# Side-chain substitutions in a minibinder against a DUF5872 domain-containing protein

The target is a DUF5872 domain-containing protein. Its site is built from helices and adjoining loops, and it mixes aromatic and aliphatic side chains with several arginines and lysines.

Target sequence: MVKFKDYPDFKPNLTPKQVLRMGSFGGTYFRNINSGVTGKKHSGKTAIKEYPKDWFKGIDIEKKITSQTYDKNVNTYKVKCGSSLEDWESKDWIKKQDPYGWFQWYCRFYMGRRTKDDQRQIDRWSKIAGPKGRFRRNLMNKVIKSGKSYNDKSVSPVIRQVLQHWGYKLTKSHLDSYKKSR

Starting sequence of the 71-residue minibinder: MTEEEILLDFALKADEVAKKRGGKGFQSPEQIKKAIKSLRKLGYAENMFNLPEEEKEEFYEEFYEEFLKSL

Predicted structure:
């Protein structure tokens, strides 16, 4: 459980370390990039140096973290999801502060960084993965319809993979609470 | 595509789902504009951008259930 005293409504339940180690972003999140928002090249090997070494200990960094080639088999749910960084930049969702995107912001926020951009990033999370977020509700509805367990990977693996990238994994407790409030 | 174009495309596809299910769909350009405002507020452009095309059907259906059925 992840809790932030100053932002009590921001409630991811996967830490950045967990997201990275579980298998996310097809292994490419911290690849080398030419950022359209900063106008600079950013090295993935440099980018990960700002985080604790234990986040990366014992895993194949070049396959799971800094790969230049998306591999869906790295992902927990073995599906491809998301779009290119260039597509995200073209929608003005990427800011110069965090040129890799929301998950880079989450890593830095988790490490204690606080900036004027924090509320915008939390609002993005809320709309997708929060308690009333569209991906969380979509997943819960599909699990209920299927009659299968909350954690059955055959139910909506793409949605589960997206939610994981946003720091969220569906729990039995969240599903049970949702059923009661319907 | 711009954010506006993404939202319009979504609204029109949700309309198609509504009509296939026996609903009336949008009855005026004003309803389409109201739907786009709602979709923007709910973050649907970014939601769609996270998904492969084949996964978007469920979000069209969700929008139908929430917004279009109340029209």
């Amino acid at each position: 459980m992840v809790k932030f005293k100053d932002y009590p409504d921001f409630k991811p339940n996967l830490t950045p370390k967990q997201v990275l180690r579980m298998g996310s972003f097809g292994g490419t999140y911290f690849r080398n990039i030419n950022s359209g928002v900063t106008g600079k090249k950013h090295s993935g090997k440099t980018a990960i140096k700002e985080y604790p070494k234990d986040w990366f200990k014992g895993i194949d960094i070049e396959k799971k973290i800094t790969s230049q080639t998306y591999d869906k088999n790295v992902n927990t749910y073995k599906v491809k999801c998301g779009s290119s960084l260039e597509d995200w930049e073209s929608k003005d969702w990427i800011k110069k502060q965090d040129p890799y995107g929301w998950f880079q912001w989450y890593c830095r926020f988790y490490m204690g960084r606080r900036t004027k951009d924090d509320q915008r990033q939390i609002d993005r999370w809320s709309k997708i993965a929060g308690p009333k977020g569209r991906f969380r509700r979509n997943l819960m509805n599909k699990v209920i319809k299927s009659g299968k367990s909350y954690n059955d990977k055959s139910v909506s693996p793409v949605i589960r993979q997206v939610l994981q990238h946003w720091g969220y994994k569906l729990t039995k407790s969240h599903l049970d609470s949702y059923k009661k409030s319907r | 595509m711009t954010e506006e174009e993404i939202l319009l495309d979504f609204a029109l596809k949700a309309d198609e789902v509504a009509k296939k299910r026996g609903g009336k769909g949008f009855q005026s350009p004003e309803q389409i504009k109201k739907a786009i405002k709602s979709l923007r507020k709910l973050g649907y452009a970014e939601n769609m951008f996270n998904l492969p095309e084949e996964e978007k059907e469920e979000f069209y259906e969700e929008f139908y259930e929430e917004f279009l059925k109340s029209l």

All structures and binding outcomes here are computational estimates, and none has been measured. Each candidate is made from, and compared with, the best design so far, called the template.

## Helix 3 and the flanking helices

The first candidate changes binder Glu46 to Val and Phe59 to Tyr. Glu46, in helix 3, forms a salt bridge with target Arg124 and lies against Trp88, Trp93, Ile128 and Trp166. Phe59, in helix 4, contacts target Arg134, Phe135, Asn138 and Ile159. The predicted effect on binding is strongly detrimental. No reliable bound structure emerges, so the lost charge pair and the added hydroxyl are only possible causes.

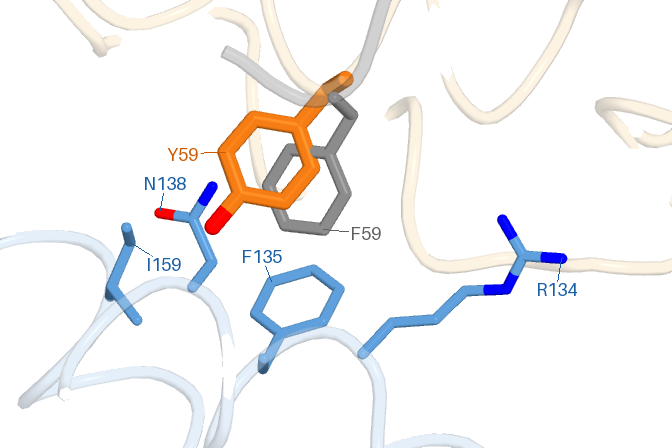
Binder Phe59 to Tyr beside target Arg134, Phe135, Asn138 and Ile159, with the old side chain gray, the new one orange and target residues blue. The close-ups each come from a single predicted structure, whose polar contacts are dashed; the text goes by what most predictions agree on, which may be fewer bonds.

The next candidate changes binder Leu42 to Glu and Glu58 to Ala. Leu42, in helix 2, grazes target Lys127 and Arg134, while Glu58, in helix 4, rests against target Lys142. The modelled grip loosens greatly. The binder cannot be placed with confidence, leaving no contacts to explain the loss.

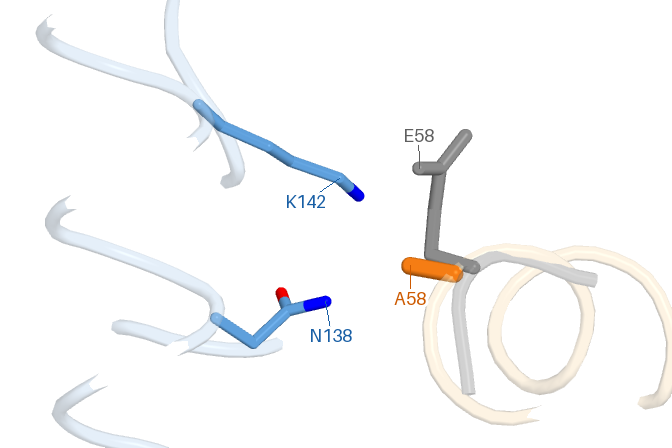
Binder Glu58 to Ala, overlaid on the template's pose, near target Asn138 and Lys142.

Within helix 3, binder Glu46 to Tyr is paired with Phe49 to Asn. Glu46 pairs with target Arg124, and Phe49 covers target Ser83, Asp87, Trp88, Lys91 and Trp93. So edited, the binder is expected to bind less strongly. Its placement is uncertain, but losing a charge pair and nonpolar cover for the tryptophans could both contribute.

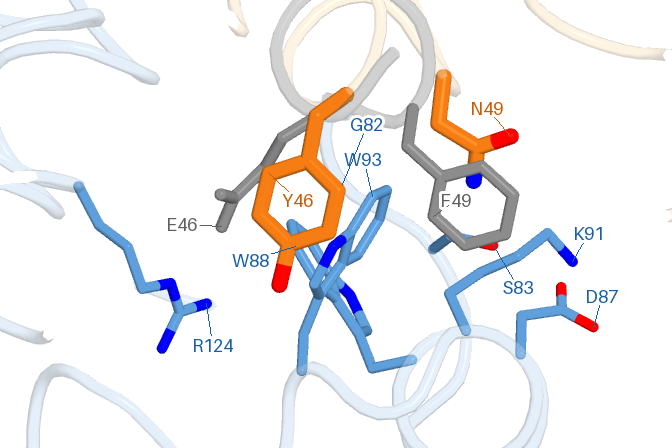
Binder Glu46 to Tyr and Phe49 to Asn, overlaid on the template's pose, near target Trp88, Lys91, Trp93 and Arg124.

Another helix 3 candidate changes binder Asn47 to Gln and Asn50 to Gln. Asn47 touches target Ile128 and Phe135. Asn50 touches target Trp88 and Val162 and shares a backbone hydrogen bond with Gly82. Carrying both substitutions, the design is predicted to be a much stronger binder, and it becomes the template. Those contacts persist, while Gln47 adds a hydrogen bond to target Arg134 and Gln50 adds one to target Trp166. An extra methylene probably brings each amide within reach of its partner, though neither substitution can be credited alone.

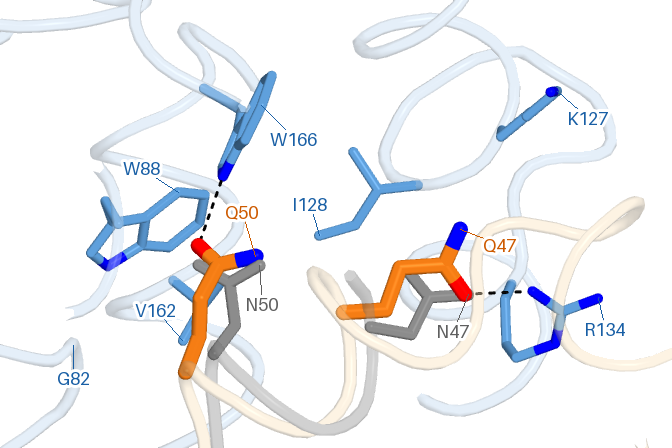
Binder Asn47 to Gln and Asn50 to Gln among target Gly82, Trp88, Ile128, Arg134, Val162 and Trp166.

On this template, binder Glu46 to Gln accompanies Glu62 to Gln. Glu46 still forms its salt bridge with target Arg124, and Glu62, in helix 4, only brushes target Arg134. The computed effect on binding is detrimental. Gln46 stays against target Trp88 and Trp93 but offers Arg124 a neutral hydrogen bond. Because position 62 remains marginal, the lost charge pair is the likelier cause.

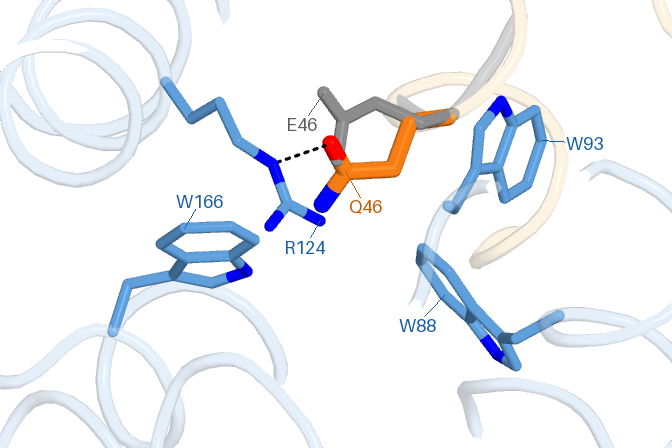
Binder Glu46 to Gln beside target Trp88, Trp93, Arg124 and Trp166.

Binder Gln47 to Gly and Gln50 to Leu replace the amides that bond to target Arg134 and Trp166. The predicted grip loosens sharply. Gly47 scarcely reaches the target, and Leu50 fits against target Trp88, Ile128, Phe135 and Val162 without bonding to Trp166. Nonpolar contact apparently cannot make up for the lost hydrogen bonds, and glycine may also destabilize the helix.

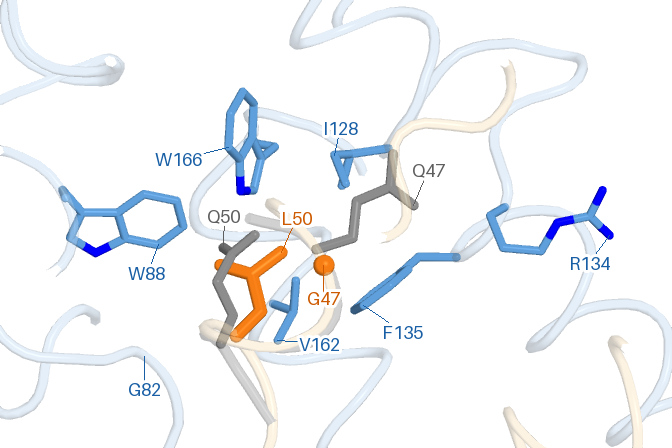
Binder Gln47 to Gly and Gln50 to Leu among target Trp88, Ile128, Arg134, Phe135, Val162 and Trp166.

The following candidate changes binder Phe49 to Met and Leu51 to Ile. Phe49 occupies the patch around target Trp88 and Trp93, and Leu51, in the loop after helix 3, touches target Phe135 and Ile159. With these substitutions the binder is expected to bind more strongly, and it becomes the template. Met49 keeps the partners of the ring it replaces, while Ile51 retains target Phe135 and trades Ile159 for Val158. A flexible methionine and a reshaped loop side chain may fit more comfortably, but the contacts do not settle the cause.

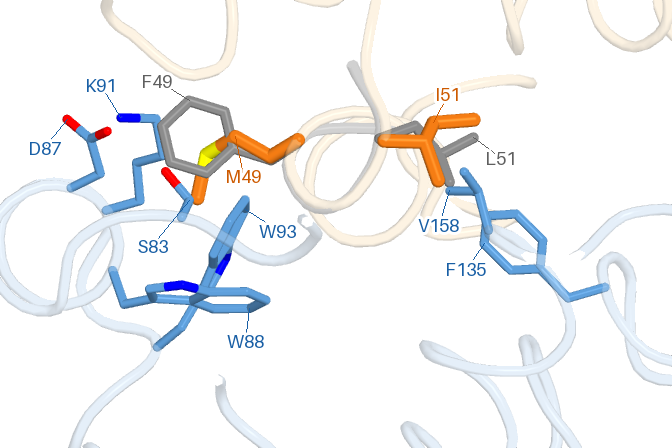
Binder Phe49 to Met and Leu51 to Ile against target Trp88, Lys91, Trp93, Phe135 and Val158.

## The rim of the interface

In helix 2, binder Ile36 to Val is combined with Leu42 to Lys. Ile36 has no persistent target contact, and Leu42 only skims target Lys127 and Arg134. The candidate is predicted to be about as strong a binder as the template, which is retained. Lys42 bonds to target Arg134 through its backbone, so the new side chain probably adds little.

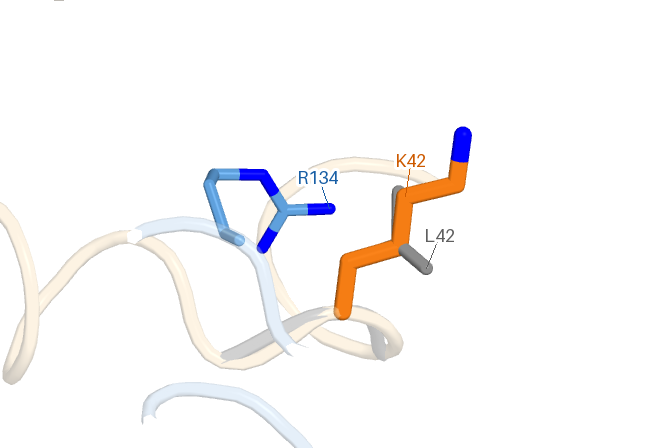
Binder Leu42 to Lys beside target Arg134.

In helix 4, binder Glu58 to Asp comes with Tyr60 to Arg. Glu58 lies along target Lys142 and forms a salt bridge with it, whereas Tyr60 makes no lasting target contact. The modelled effect on binding is strongly detrimental. Asp58 keeps the salt bridge but loses the packing, Arg60 grazes target Arg134, and binder Tyr44 loses its hold on that arginine. The shorter acid, the added positive charge or disturbed packing within the binder could each be responsible.

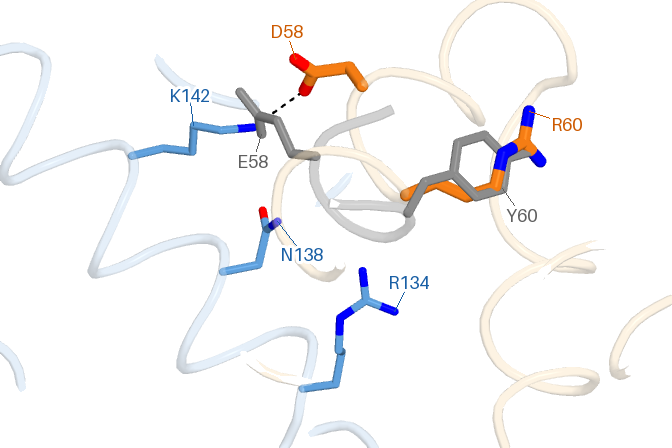
Binder Glu58 to Asp and Tyr60 to Arg near target Arg134, Asn138 and Lys142.

Binder Glu55 to Asp is next, together with Leu71 to Gln. Glu55, in helix 4, touches target Val158, and the terminal Leu71 has no steady partner on the target. The computed grip neither tightens nor loosens appreciably, and the template stays. Asp55 still reaches Val158, which suggests that this contact tolerates a shorter side chain.

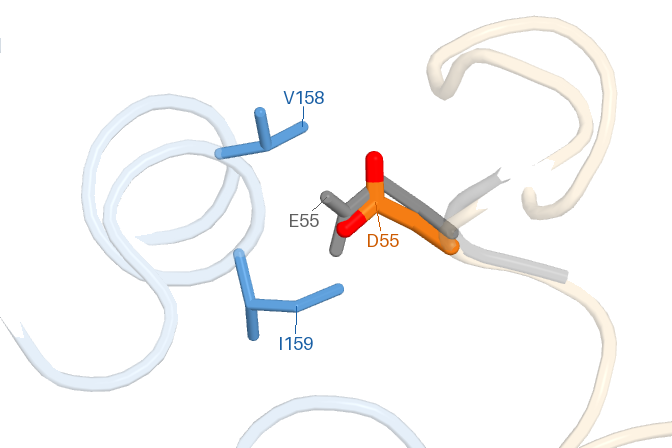
Binder Glu55 to Asp beside target Val158 and Ile159.

## The target's tryptophans and Phe135

In helix 3, binder Ala45 to Leu joins Glu46 to Phe. Ala45 sits against target Trp93, and Glu46 contacts target Trp88, Trp93 and Arg124. The edited binder is expected to bind much less strongly. Leu45 reaches target Lys91 and Phe46 reaches target Trp166, but the salt bridge disappears and binder Met49 leaves target Trp88. As with the other replacements of Glu46, lost charge is a plausible cause, here perhaps compounded by crowding.

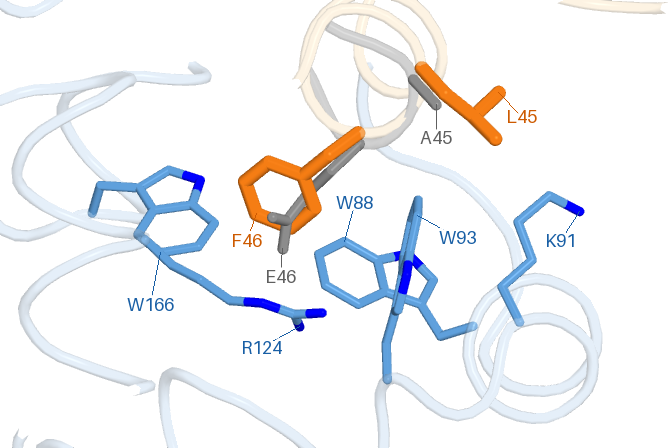
Binder Ala45 to Leu and Glu46 to Phe among target Trp88, Lys91, Trp93, Arg124 and Trp166.

Another candidate changes binder Gln47 to Thr and Phe59 to Leu. Gln47 bonds to target Arg134 and the backbone of Lys127, and Phe59 spans target Arg134, Phe135, Asn138 and Ile159. Carrying this pair, the design is predicted to be a far weaker binder. Thr47 retains only target Phe135, and Leu59 only Phe135 and Asn138. Both side chains seem too small to reach all their former partners.

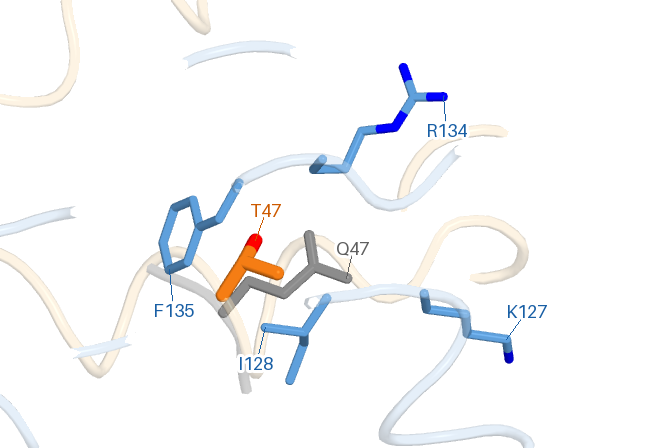
Binder Gln47 to Thr near target Lys127, Ile128, Arg134 and Phe135.

Binder Tyr44 to Gln, in helix 3, and Phe59 to His replace rings that both lie against target Arg134. The predicted effect on binding is strongly detrimental. Gln44 preserves the tyrosine's hydrogen bond to Arg134 without its packing, and His59 loses target Arg134 and Ile159. This suggests that the arginine favors broad aromatic surfaces alongside polar partners.

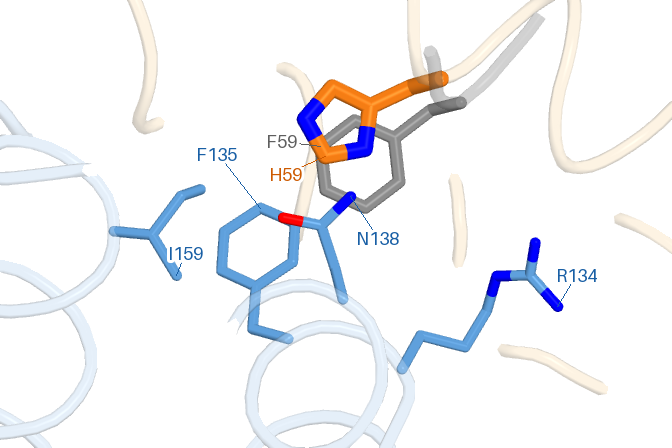
Binder Phe59 to His beside target Arg134, Phe135, Asn138 and Ile159.

Binder Gln47 to Asn and Met49 to Phe restore two starting residues. Gln47 bonds to target Lys127 and Arg134, and Met49 covers the patch around target Trp88 and Trp93. The modelled grip loosens greatly. Phe49 has the same partners as methionine, while Asn47 still touches target Ile128 and Phe135 but loses the hydrogen bonds. This supports a need for reach at position 47, although position 49 may share the cost.

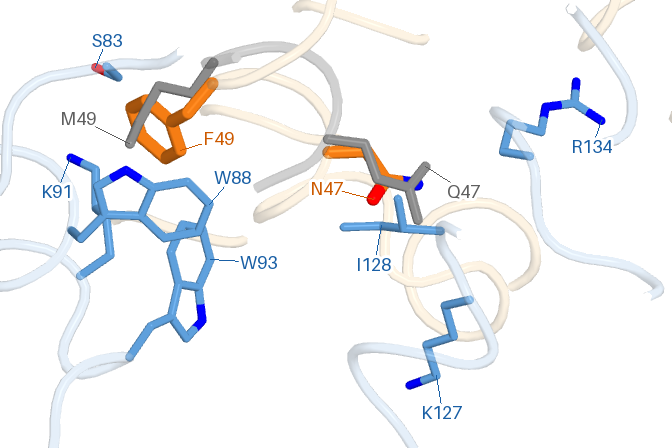
Binder Gln47 to Asn and Met49 to Phe among target Trp88, Trp93, Lys127, Ile128 and Arg134.

Binder Gln50 to Thr is paired with Phe59 to Ile. Gln50 contacts target Gly82, Trp88, Val162 and Trp166, and Phe59 rests on the surface around target Phe135. With these substitutions the binder is expected to bind far less strongly. No dependable complex is predicted, so the short reach and low helix propensity of these β-branched residues remain tentative explanations.

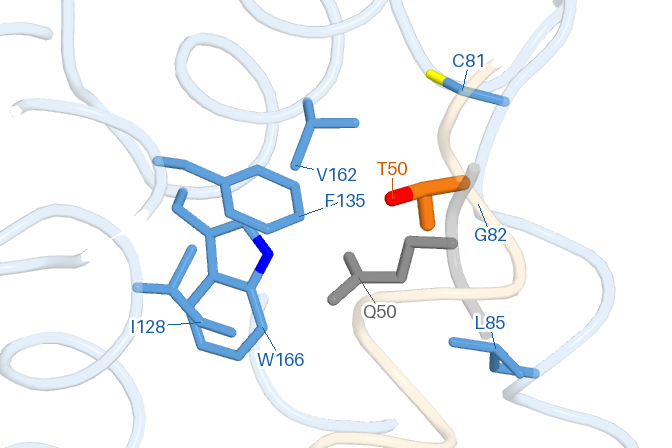
Binder Gln50 to Thr near target Gly82, Ile128, Phe135, Val162 and Trp166.

## The interface as a whole

The best design carries Asn47 to Gln, Phe49 to Met, Asn50 to Gln and Leu51 to Ile. It is predicted to bind much more strongly than the starting design, and its interface is modelled with confidence.

Final sequence: MTEEEILLDFALKADEVAKKRGGKGFQSPEQIKKAIKSLRKLGYAEQMMQIPEEEKEEFYEEFYEEFLKSL

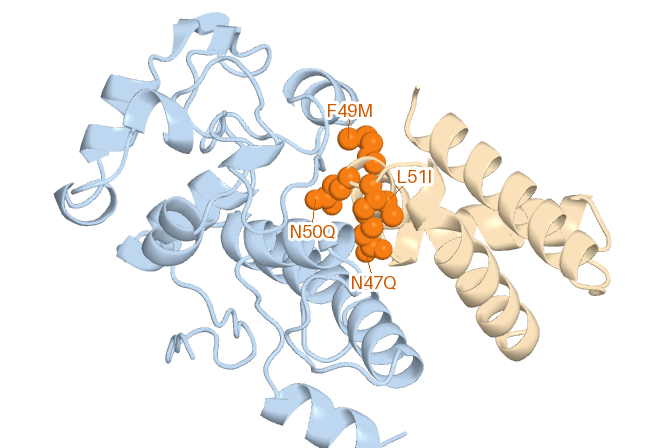
The final complex, with the target pale blue, the binder pale orange and side chains that differ from the start as orange spheres.

The predictions favor an interface centered on binder helix 3, where long polar side chains lie across nonpolar target surface and end at polar partners. Glu46 pairs with target Arg124, Gln47 bonds to target Lys127 and Arg134, and Gln50 bonds to target Trp166. Beside them, nonpolar Met49 and Ile51 are favored together. Further support comes from aromatic binder residues Tyr44 and Phe59 against target Arg134, and from a full-length Glu58 along target Lys142.

Because substitutions come in pairs, each single-position preference is an inference. Binder positions 36, 42, 55 and 71 tolerate Val, Lys, Asp and Gln, respectively, without clear gain. The predictions argue against removing the charge at 46, shortening the side chain at 47 or 58, giving up the long amide at 50, and replacing Phe59, even with another aromatic residue.